# Fitting an antibody to a ribosome hibernation factor

How do you grip a surface where oily side chains sit among charged ones? This site on the ribosome hibernation promoting factor from Myxococcota spans helices, strands and loops, mixing leucines and tyrosines with acids and bases. Covering a leucine is usually favorable, but a polar group that loses its water needs a new partner.

The target sequence is: MEVSFTFRQVEPSEGVKNYAREKIAKLQKYLRAPLTADVILSVERHLQTVEVMVHGDGHRFAGTHQSEDMYASIDLVIDKIDRQIRDDKDASADRRKHSGGISQMSGKTEK

The starting antibody Fv is: VH: EVTLKESGPALVKPTQTLTLTCTFSGFSLSEPGVGVGWIRQPPGKALEWLANIYGADNKSYNPSLKNRLTISKDTSKNQVVLTMTNMDPVDTATYYCARRYRLAFGVWGQGTMVTVSS VL: DIQMTQSPSSLSASVGDRVTITCLASEDIYDSLAWYQQKPGKAPKLLIYAADSLESGVPSRFSGSGSGTDYTLTISSLQPEDFATYYCQQTLSSPWTFGGGTKVEIK

Folding the sequences together gives this model.
């Protein structure tokens, strides 16, 4: 699992990064290959926006949310992505009659 | 199991200060993105948000109450305290505390009725 | 401050009916909206957060939809236990204002 962070007009925070990594890591249970994620955190006035893009199993999942609370914005974005991944897995399972072995997607090595 | 319970006086005279305590269990305010808020409801009327506090001691208040509100926490006792000054009969309401997570109040106390009269 | 206009203020319906309740925000709230159910003498209960996310333990007949300023709570098939008052709340910017409520009564 590799997670990159971009902070726009907001001080980088290890607490925020660690929280985001922890929540994103819970998505890995739905994906066979190591996921990668790009996280953009920004603040304008009182609104704290989180944008997340997750790549896994040949698919892209994305979400954004804004609020007065950065941790809440992270939670809600990850909830949206969690739902997208689960919906995608259900649709894929319904279509499959046979499942052959598939090579794992290569992931990025992280810091 | 997450629970919250409000305590304080049932009767307050006009101009007095109301102090309400929310005692909670099953979660910690030290958890990121977790807060405790206060909401009131006059009899037969809509809900009104009053205040919120997070574990990082960042606070927010309903500005319509013109600095009458103070919210604080005691993490060692799992308590959040609301004070409201200069009480008036229009402040008669049921007062709730509730856990805020994912921007919503997901678990509420049972509420405490506060009557303001002479 | 963001004003929340909830409509209707009351409605009558029969068991099995599809019920819709509307909440209009005075400005864009970016899906930061919650729906609550309240029965007489009880505390409110969270149904929906973030406009369309169903709270754990809430029956799937409840759903939230909408975007921007216009949001809707739908009960797909009304049950006897669903007769209550419903409130929306914008959760974007303090003060986190509630709608005026919608009382759902037995027809």
């Amino acid at each position: 699992m590799e997670v990159s962070f971009t902070f726009r007009q907001v001080e980088p925070s290890e607490g925020v990064k660690n929280y985001a990594r922890e929540k994103i890591a819970k998505l890995q249970k739905y994906l066979r290959a190591p996921l990668t994620a790009d996280v953009i955190l920004s603040v304008e006035r009182h609104l704290q926006t989180v944008e997340v893009m997750v790549h896994g199993d040949g698919h892209r999942f994305a979400g954004t949310h804004q609020s007065e609370d950065m941790y809440a914005s992270i939670d809600l974005v990850i909830d949206k992505i969690d739902r997208q991944i689960r919906d995608d897995k259900d649709a894929s399972a319904d279509r499959r009659k046979h499942s052959g072995g598939i090579s794992q997607m290569s992931g990025k090595t992280e810091k | 199991e997450v629970t919250l319970k409000e305590s304080g006086p049932a009767l307050v005279k006009p101009t007095q200060t109301l102090t309400l305590t929310c005692t909670f269990s099953g979660f910690s305010l030290s958890e990121p993105g977790v807060g405790v808020g206060w909401i009131r409801q006059p009899p037969g009327k809509a809900l009104e948000w009053l205040a919120n506090i997070y574990g990082a001691d960042n606070k927010s208040y309903n500005p319509s109450l013109k600095n009458r509100l103070t919210i604080s926490k005691d993490t060692s006792k799992n308590q959040v305290v609301l004070t409201m000054t200069n009480m008036d009969p229009v402040d008669t309401a049921t007062y709730y505390c509730a856990r805020r997570y994912r921007l919503a109040f997901g678990v509420w106390g049972q509420g405490t009725m506060v009557t303001v009269s002479s | 401050d963001i004003q929340m206009t909830q409509s209707p203020s009351s409605l009558s319906a029969s068991v099995g009916d599809r019920v819709t309740i509307t909440c209009l925000a005075s400005e864009d709230i970016y899906d930061s909206l919650a729906w609550y159910q309240q029965k007489p003498g009880k505390a409110p209960k969270l149904l929906i957060y973030a406009a369309d996310s169903l709270e754990s333990g809430v029956p799937s007949r409840f759903s939230g939809s909408g975007s921007g300023t216009d949001y809707t709570l739908t009960i797909s098939s009304l049950q006897p236990e669903d007769f209550a008052t419903y409130y929306c709340q914008q959760t974007l910017s303090s003060p986190w204002t509630f709608g005026g409520g919608t009382k759902v009564e037995i027809k």

Numbering runs sequentially along each chain, without an antibody numbering scheme. All structures and binding effects here come from computation, not experiment. In each round, a script mutates the baseline, the best design so far.

## Round 1: light-chain S32T+S94N

What happens when two interface serines grow? Predicted affinity decreases. T32 loses the serine's hydrogen bond to target H65, and N94 holds target E68 only through its backbone. Either loss could be responsible.

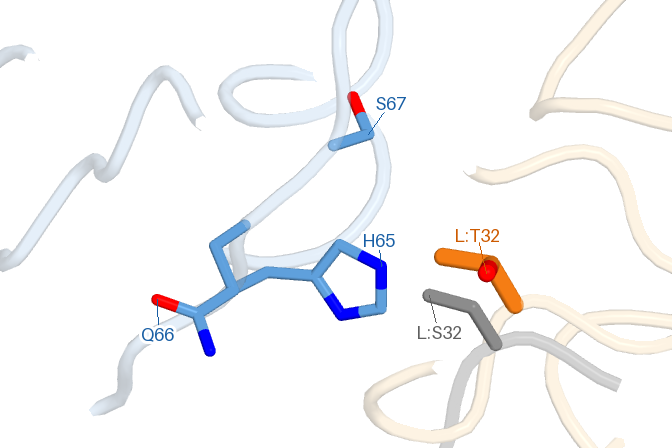
Light-chain S32T near target H65, Q66 and S67, with the old side chain gray, the new one orange and target residues blue. Here and below, any dashes link polar atoms that lie close in one sampled model; the text follows the consensus of the predictions, so the two can differ.

## Round 2: light-chain S93M+S94G

Can methionine and glycine replace two CDR-L3 serines? The pair lowers predicted affinity. M93 rests against target L47 and E68, but both serines' hydrogen bonds to E68 disappear. Packing seems a poor substitute for pairing with this carboxylate.

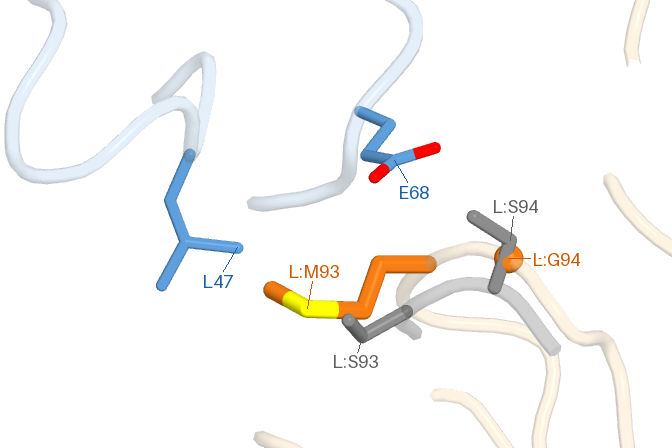
Light-chain S93M+S94G with target L47 and E68.

## Round 3: light-chain S53N

Does an amide in CDR-L2 matter? Predicted affinity is about the same, so the baseline stays. Serine grazes target R83, and asparagine also brushes D79 and K80 without engaging any of them firmly.

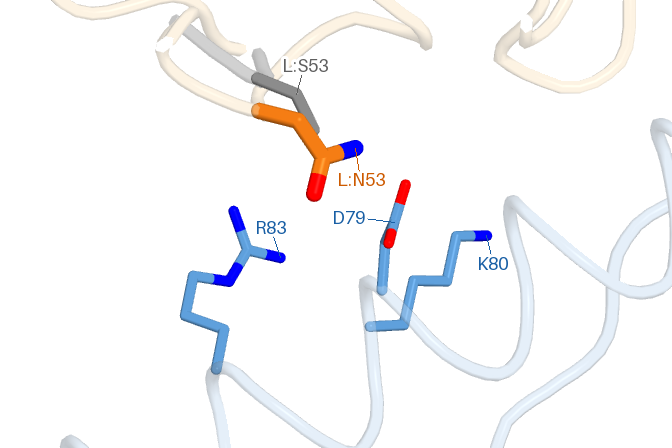
Light-chain S53N near target D79, K80 and R83.

## Round 4: heavy-chain R102H

Can histidine stand in for arginine in CDR-H3? Predicted affinity decreases sharply. Arginine lies against target L76 and forms a salt bridge with D79. The mutant cannot be placed reliably, but a shorter, mostly neutral side chain would plausibly lose that bridge.

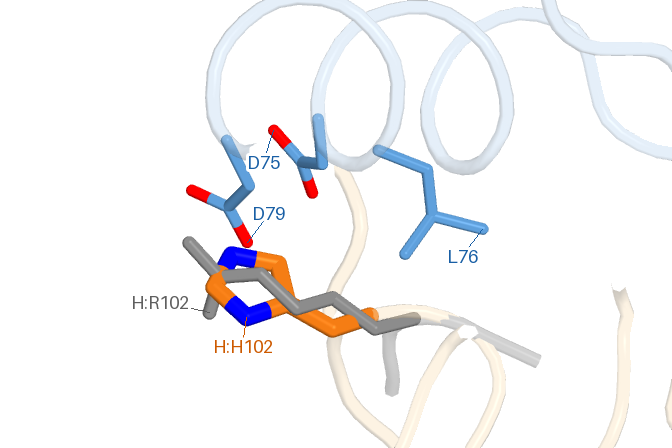
Heavy-chain R102H with target D75, L76 and D79.

## Round 5: heavy-chain P32E + light-chain Y30D

What about an acid in each chain's first CDR? This decreases predicted affinity. In the baseline, P32 meets target Y19 and Y71, while Y30 leans on target Q66. Trading rings for charges may cost that packing, though the mutant's binding geometry is uncertain.

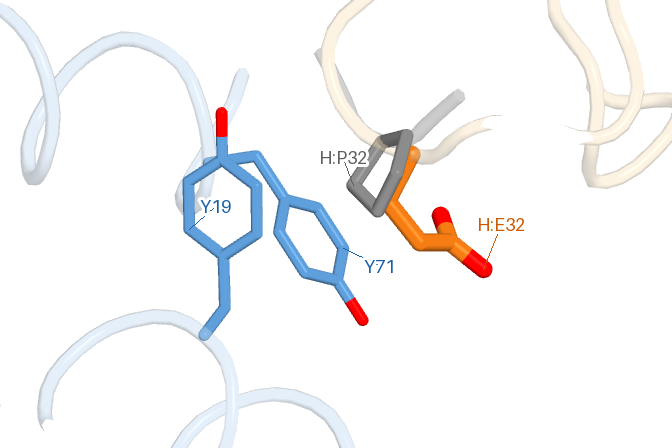
Heavy-chain P32E beside target Y19 and Y71.

## Round 6: heavy-chain Y101G + light-chain Y30D

How does the design fare without these two tyrosines? Its predicted affinity falls. Glycine cannot supply Y101's hydrogen bonds to target K23 and D75, but no dependable structure emerges, and either mutation could be the cause.

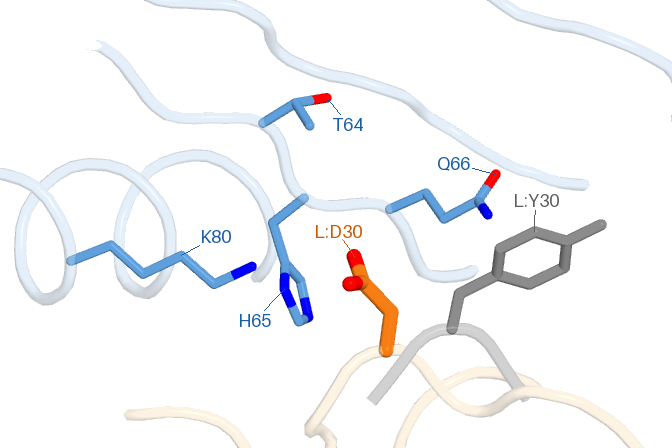
Light-chain Y30D near target H65, Q66 and K80.

## Round 7: heavy-chain Y54D + light-chain S94K

What do a new acid and a new base bring? Predicted affinity hardly moves. D54 gives up the tyrosine's contacts with target D69, which gains a salt bridge to heavy-chain R100. K94 swaps hydrogen bonds to target E68 for a salt bridge. The trades may cancel, and the starting design remains the baseline.

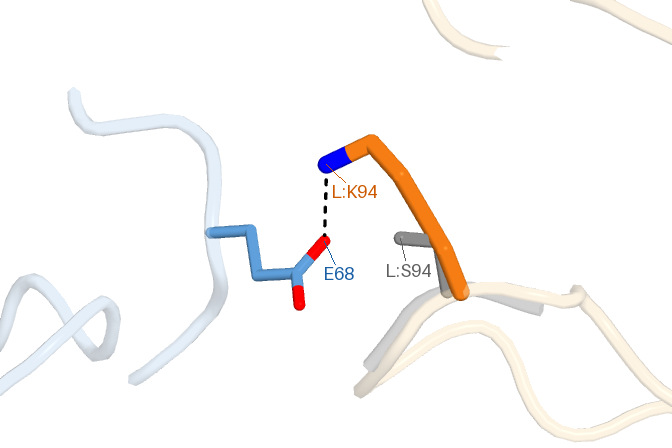
Light-chain S94K with target E68.

## Round 8: light-chain S32N

How does asparagine do at this CDR-L1 position? Predicted affinity increases, and S32N joins the baseline. N32 keeps the hydrogen bond to target H65 and adds one to the backbone of Q66. Contacts also shift elsewhere, but the likely explanation is that an amide spans partners on this strand that the shorter serine and threonine cannot.

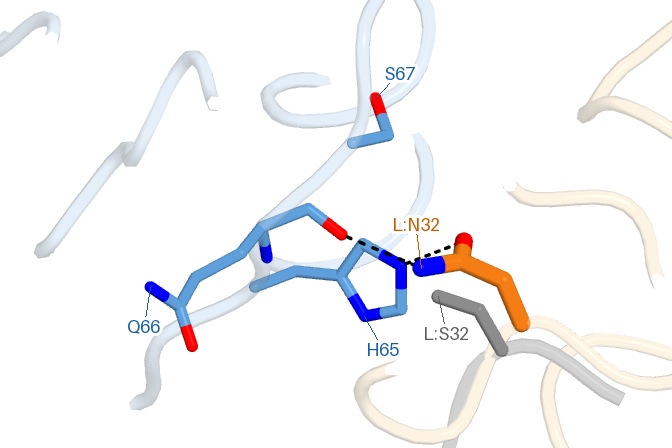
Light-chain S32N beside target H65, Q66 and S67.

## Round 9: heavy-chain A56D

Does a charge here in CDR-H2 register? Predicted affinity is essentially unchanged, and alanine stays. Neither residue makes lasting contact with the target.

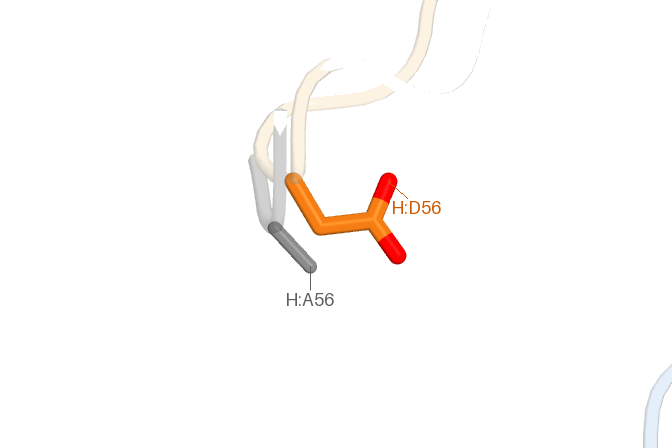
Heavy-chain A56D, with no target residue close enough to draw.

## Round 10: heavy-chain R102K + light-chain S53N

What if lysine replaces arginine alongside S53N? The result is an increase in predicted affinity, and both mutations carry forward. K102 preserves the salt bridge to target D79 and the contact with L76, and now also lies against D75. N53 only skims target D79 and R83. Its neutral showing in round 3 points toward lysine as the contributor, although that was on an earlier baseline.

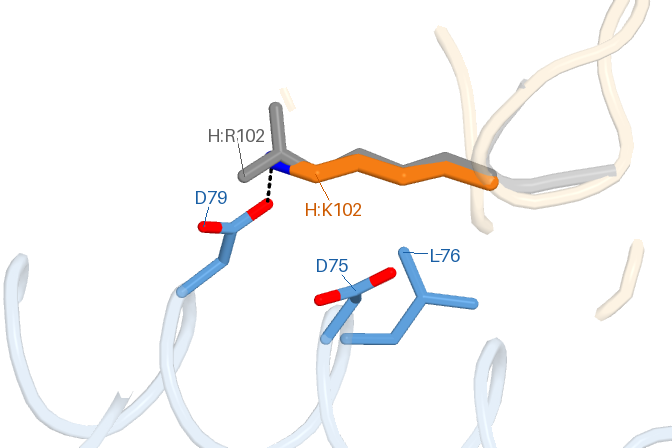
Heavy-chain R102K with target D75, L76 and D79.

## Round 11: heavy-chain Y101G + light-chain S93R

What comes of removing a ring and adding an arginine? Predicted affinity decreases. G101 loses the hydrogen bond to target K23 and the packing against D75. R93, like serine in this baseline, merely grazes target E68, offering no evident compensation.

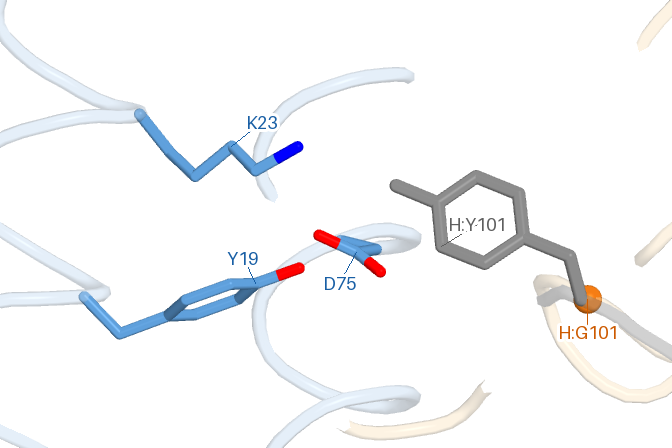
Heavy-chain Y101G near target Y19, K23 and D75.

## Round 12: heavy-chain G33L + light-chain N32L

How does the interface take two leucines? Predicted affinity drops steeply, and the mutant's placement is unresolved. Leucine cannot reproduce N32's hydrogen bonds to target H65 and Q66, and bulk replacing G33 might crowd target D69 and Y71.

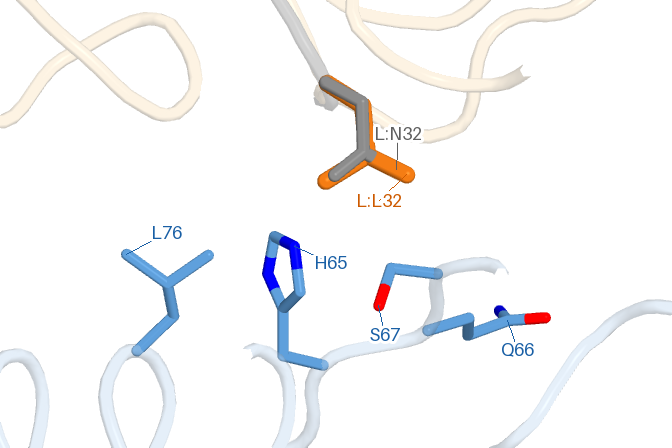
Light-chain N32L, overlaid on the baseline's pose, with target H65, Q66, S67 and L76.

## Round 13: heavy-chain Y101Q + light-chain N32D

Can other polar residues fill these positions? Together they decrease predicted affinity. Q101 makes no persistent contact, giving up target K23 and D75. D32 retains target H65 but loses the bond to the Q66 backbone, perhaps because aspartate lacks asparagine's hydrogen-bond donor.

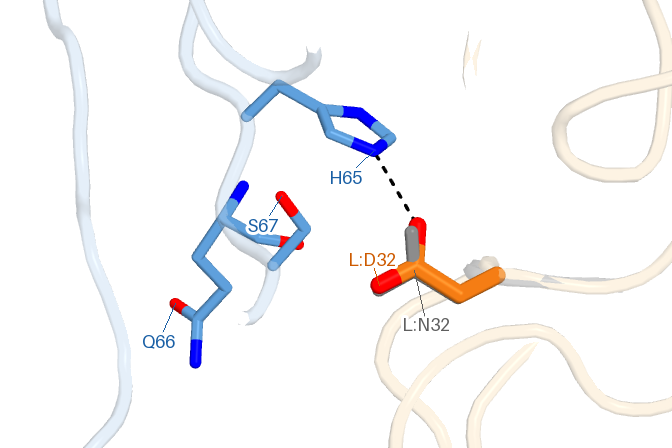
Light-chain N32D beside target H65, Q66 and S67.

## Round 14: light-chain A50L+S93K

What do longer side chains in CDR-L2 and CDR-L3 do? They cause a large decrease in predicted affinity. L50 reaches target H65 as well as L76, and K93 settles against target E68. Despite these and other gains, polar links vanish: heavy-chain Y101 to target K23, light-chain Y49 to target D79, and light-chain D52 to target R83. The added bulk may shift the antibody's seating.

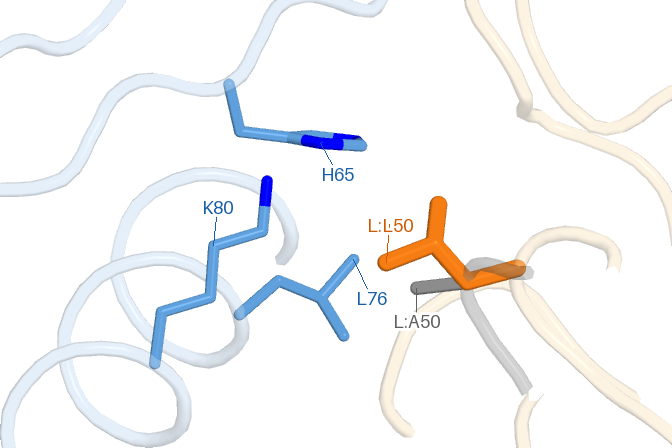
Light-chain A50L with target H65, L76 and K80.

## Round 15: heavy-chain Y101A + light-chain Y30K

What if the two tyrosines become alanine and lysine? Predicted affinity holds roughly level, and the baseline stands. K30 preserves the packing against target L47 and Q66, while A101 lets go of target K23 and D75. The contacts do not explain why that loss is tolerated.

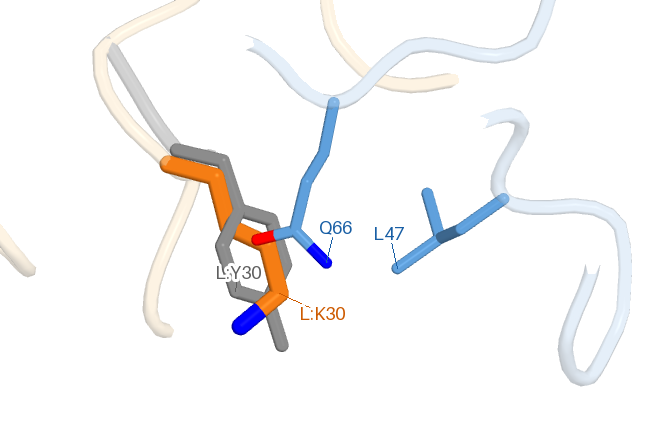
Light-chain Y30K beside target L47 and Q66.

## Round 16: light-chain N32T+D52Q

How do threonine and glutamine compare with the baseline residues? Predicted affinity decreases greatly. T32 makes neither hydrogen bond to target H65 or Q66. Q52 still touches target R83, but without the salt bridge or backbone hydrogen bond. Both losses may contribute.

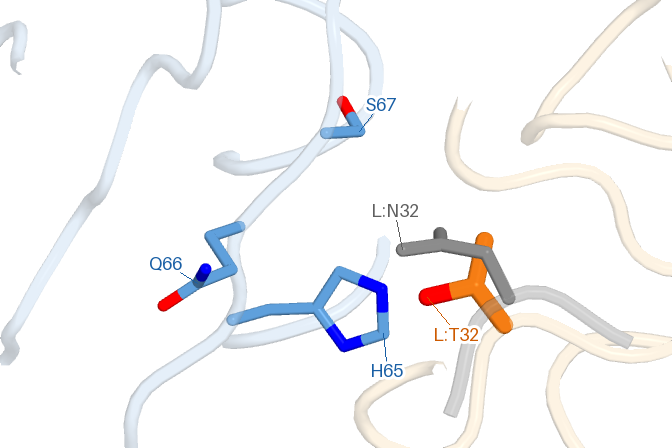
Light-chain N32T near target H65, Q66 and S67.

## Round 17: heavy-chain A56D

Does this aspartate behave differently on the current baseline? Again, predicted affinity barely changes. The position still has no stable target contact, and the mutation is left behind.

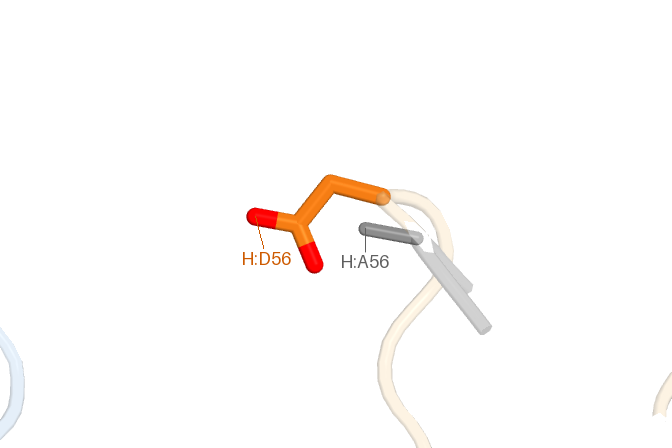
Heavy-chain A56D, with no target residue within drawing range.

## Round 18: light-chain L92G+S93R

What happens when glycine sits beside arginine in CDR-L3? Predicted affinity increases, and both enter the baseline. Position 92 touches the target only lightly before and after. R93 now rests against target H46, and light-chain S94 regains a backbone hydrogen bond to target E68. Arginine made no such contact in round 11, so glycine may let the loop adjust, though neither mutation is tested alone.

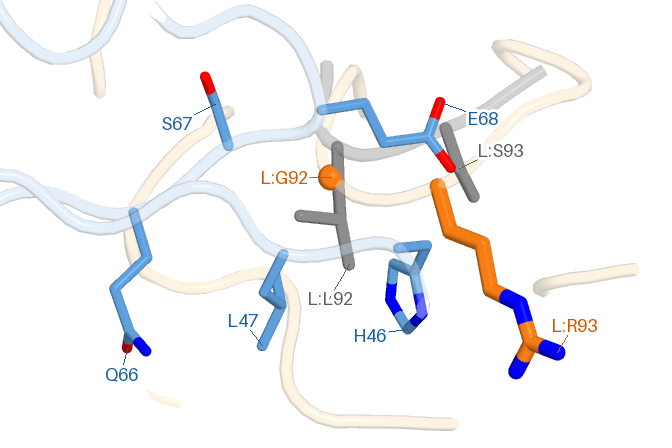
Light-chain L92G+S93R with target H46, L47 and E68.

## The resulting design

The best design comes from round 18 and combines heavy-chain R102K with light-chain S32N+S53N+L92G+S93R. Its predicted affinity is far higher than the starting design's, and its interface is modelled with confidence.

Its sequence is: VH: EVTLKESGPALVKPTQTLTLTCTFSGFSLSEPGVGVGWIRQPPGKALEWLANIYGADNKSYNPSLKNRLTISKDTSKNQVVLTMTNMDPVDTATYYCARRYKLAFGVWGQGTMVTVSS VL: DIQMTQSPSSLSASVGDRVTITCLASEDIYDNLAWYQQKPGKAPKLLIYAADNLESGVPSRFSGSGSGTDYTLTISSLQPEDFATYYCQQTGRSPWTFGGGTKVEIK

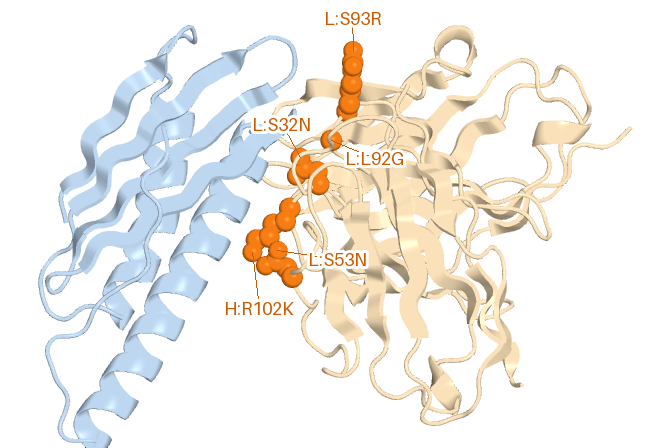
The final complex, with the target pale blue, the antibody pale orange and side chains that differ from the start as orange spheres.

## What this target wants

Along the target helix bearing D75, L76 and D79, the predictions favor a flexible positive residue at heavy-chain 102: lysine or arginine, rather than histidine. Heavy-chain L103 and light-chain Y49 and A50 cover target L76, while an acid at light-chain 52 pairs with target R83. Heavy-chain P32 sits against target Y19 and Y71.

On the strand, they favor asparagine at light-chain 32, bonding to target H65 and the Q66 backbone. This is the only gain shown by a mutation on its own. At the target's loops, they favor light-chain G92 and R93 together, reaching target H46, with a partner for target E68 at light-chain 94.

The predictions discourage an acid at light-chain 30, bulk at light-chain 50 or heavy-chain 33, and loss of the charge at light-chain 52, although each warning rests on paired mutations. Tyrosine is the safer choice at heavy-chain 101, but appears dispensable in one pairing. Overall, they favor keeping the target's polar groups partnered over adding packing at their expense.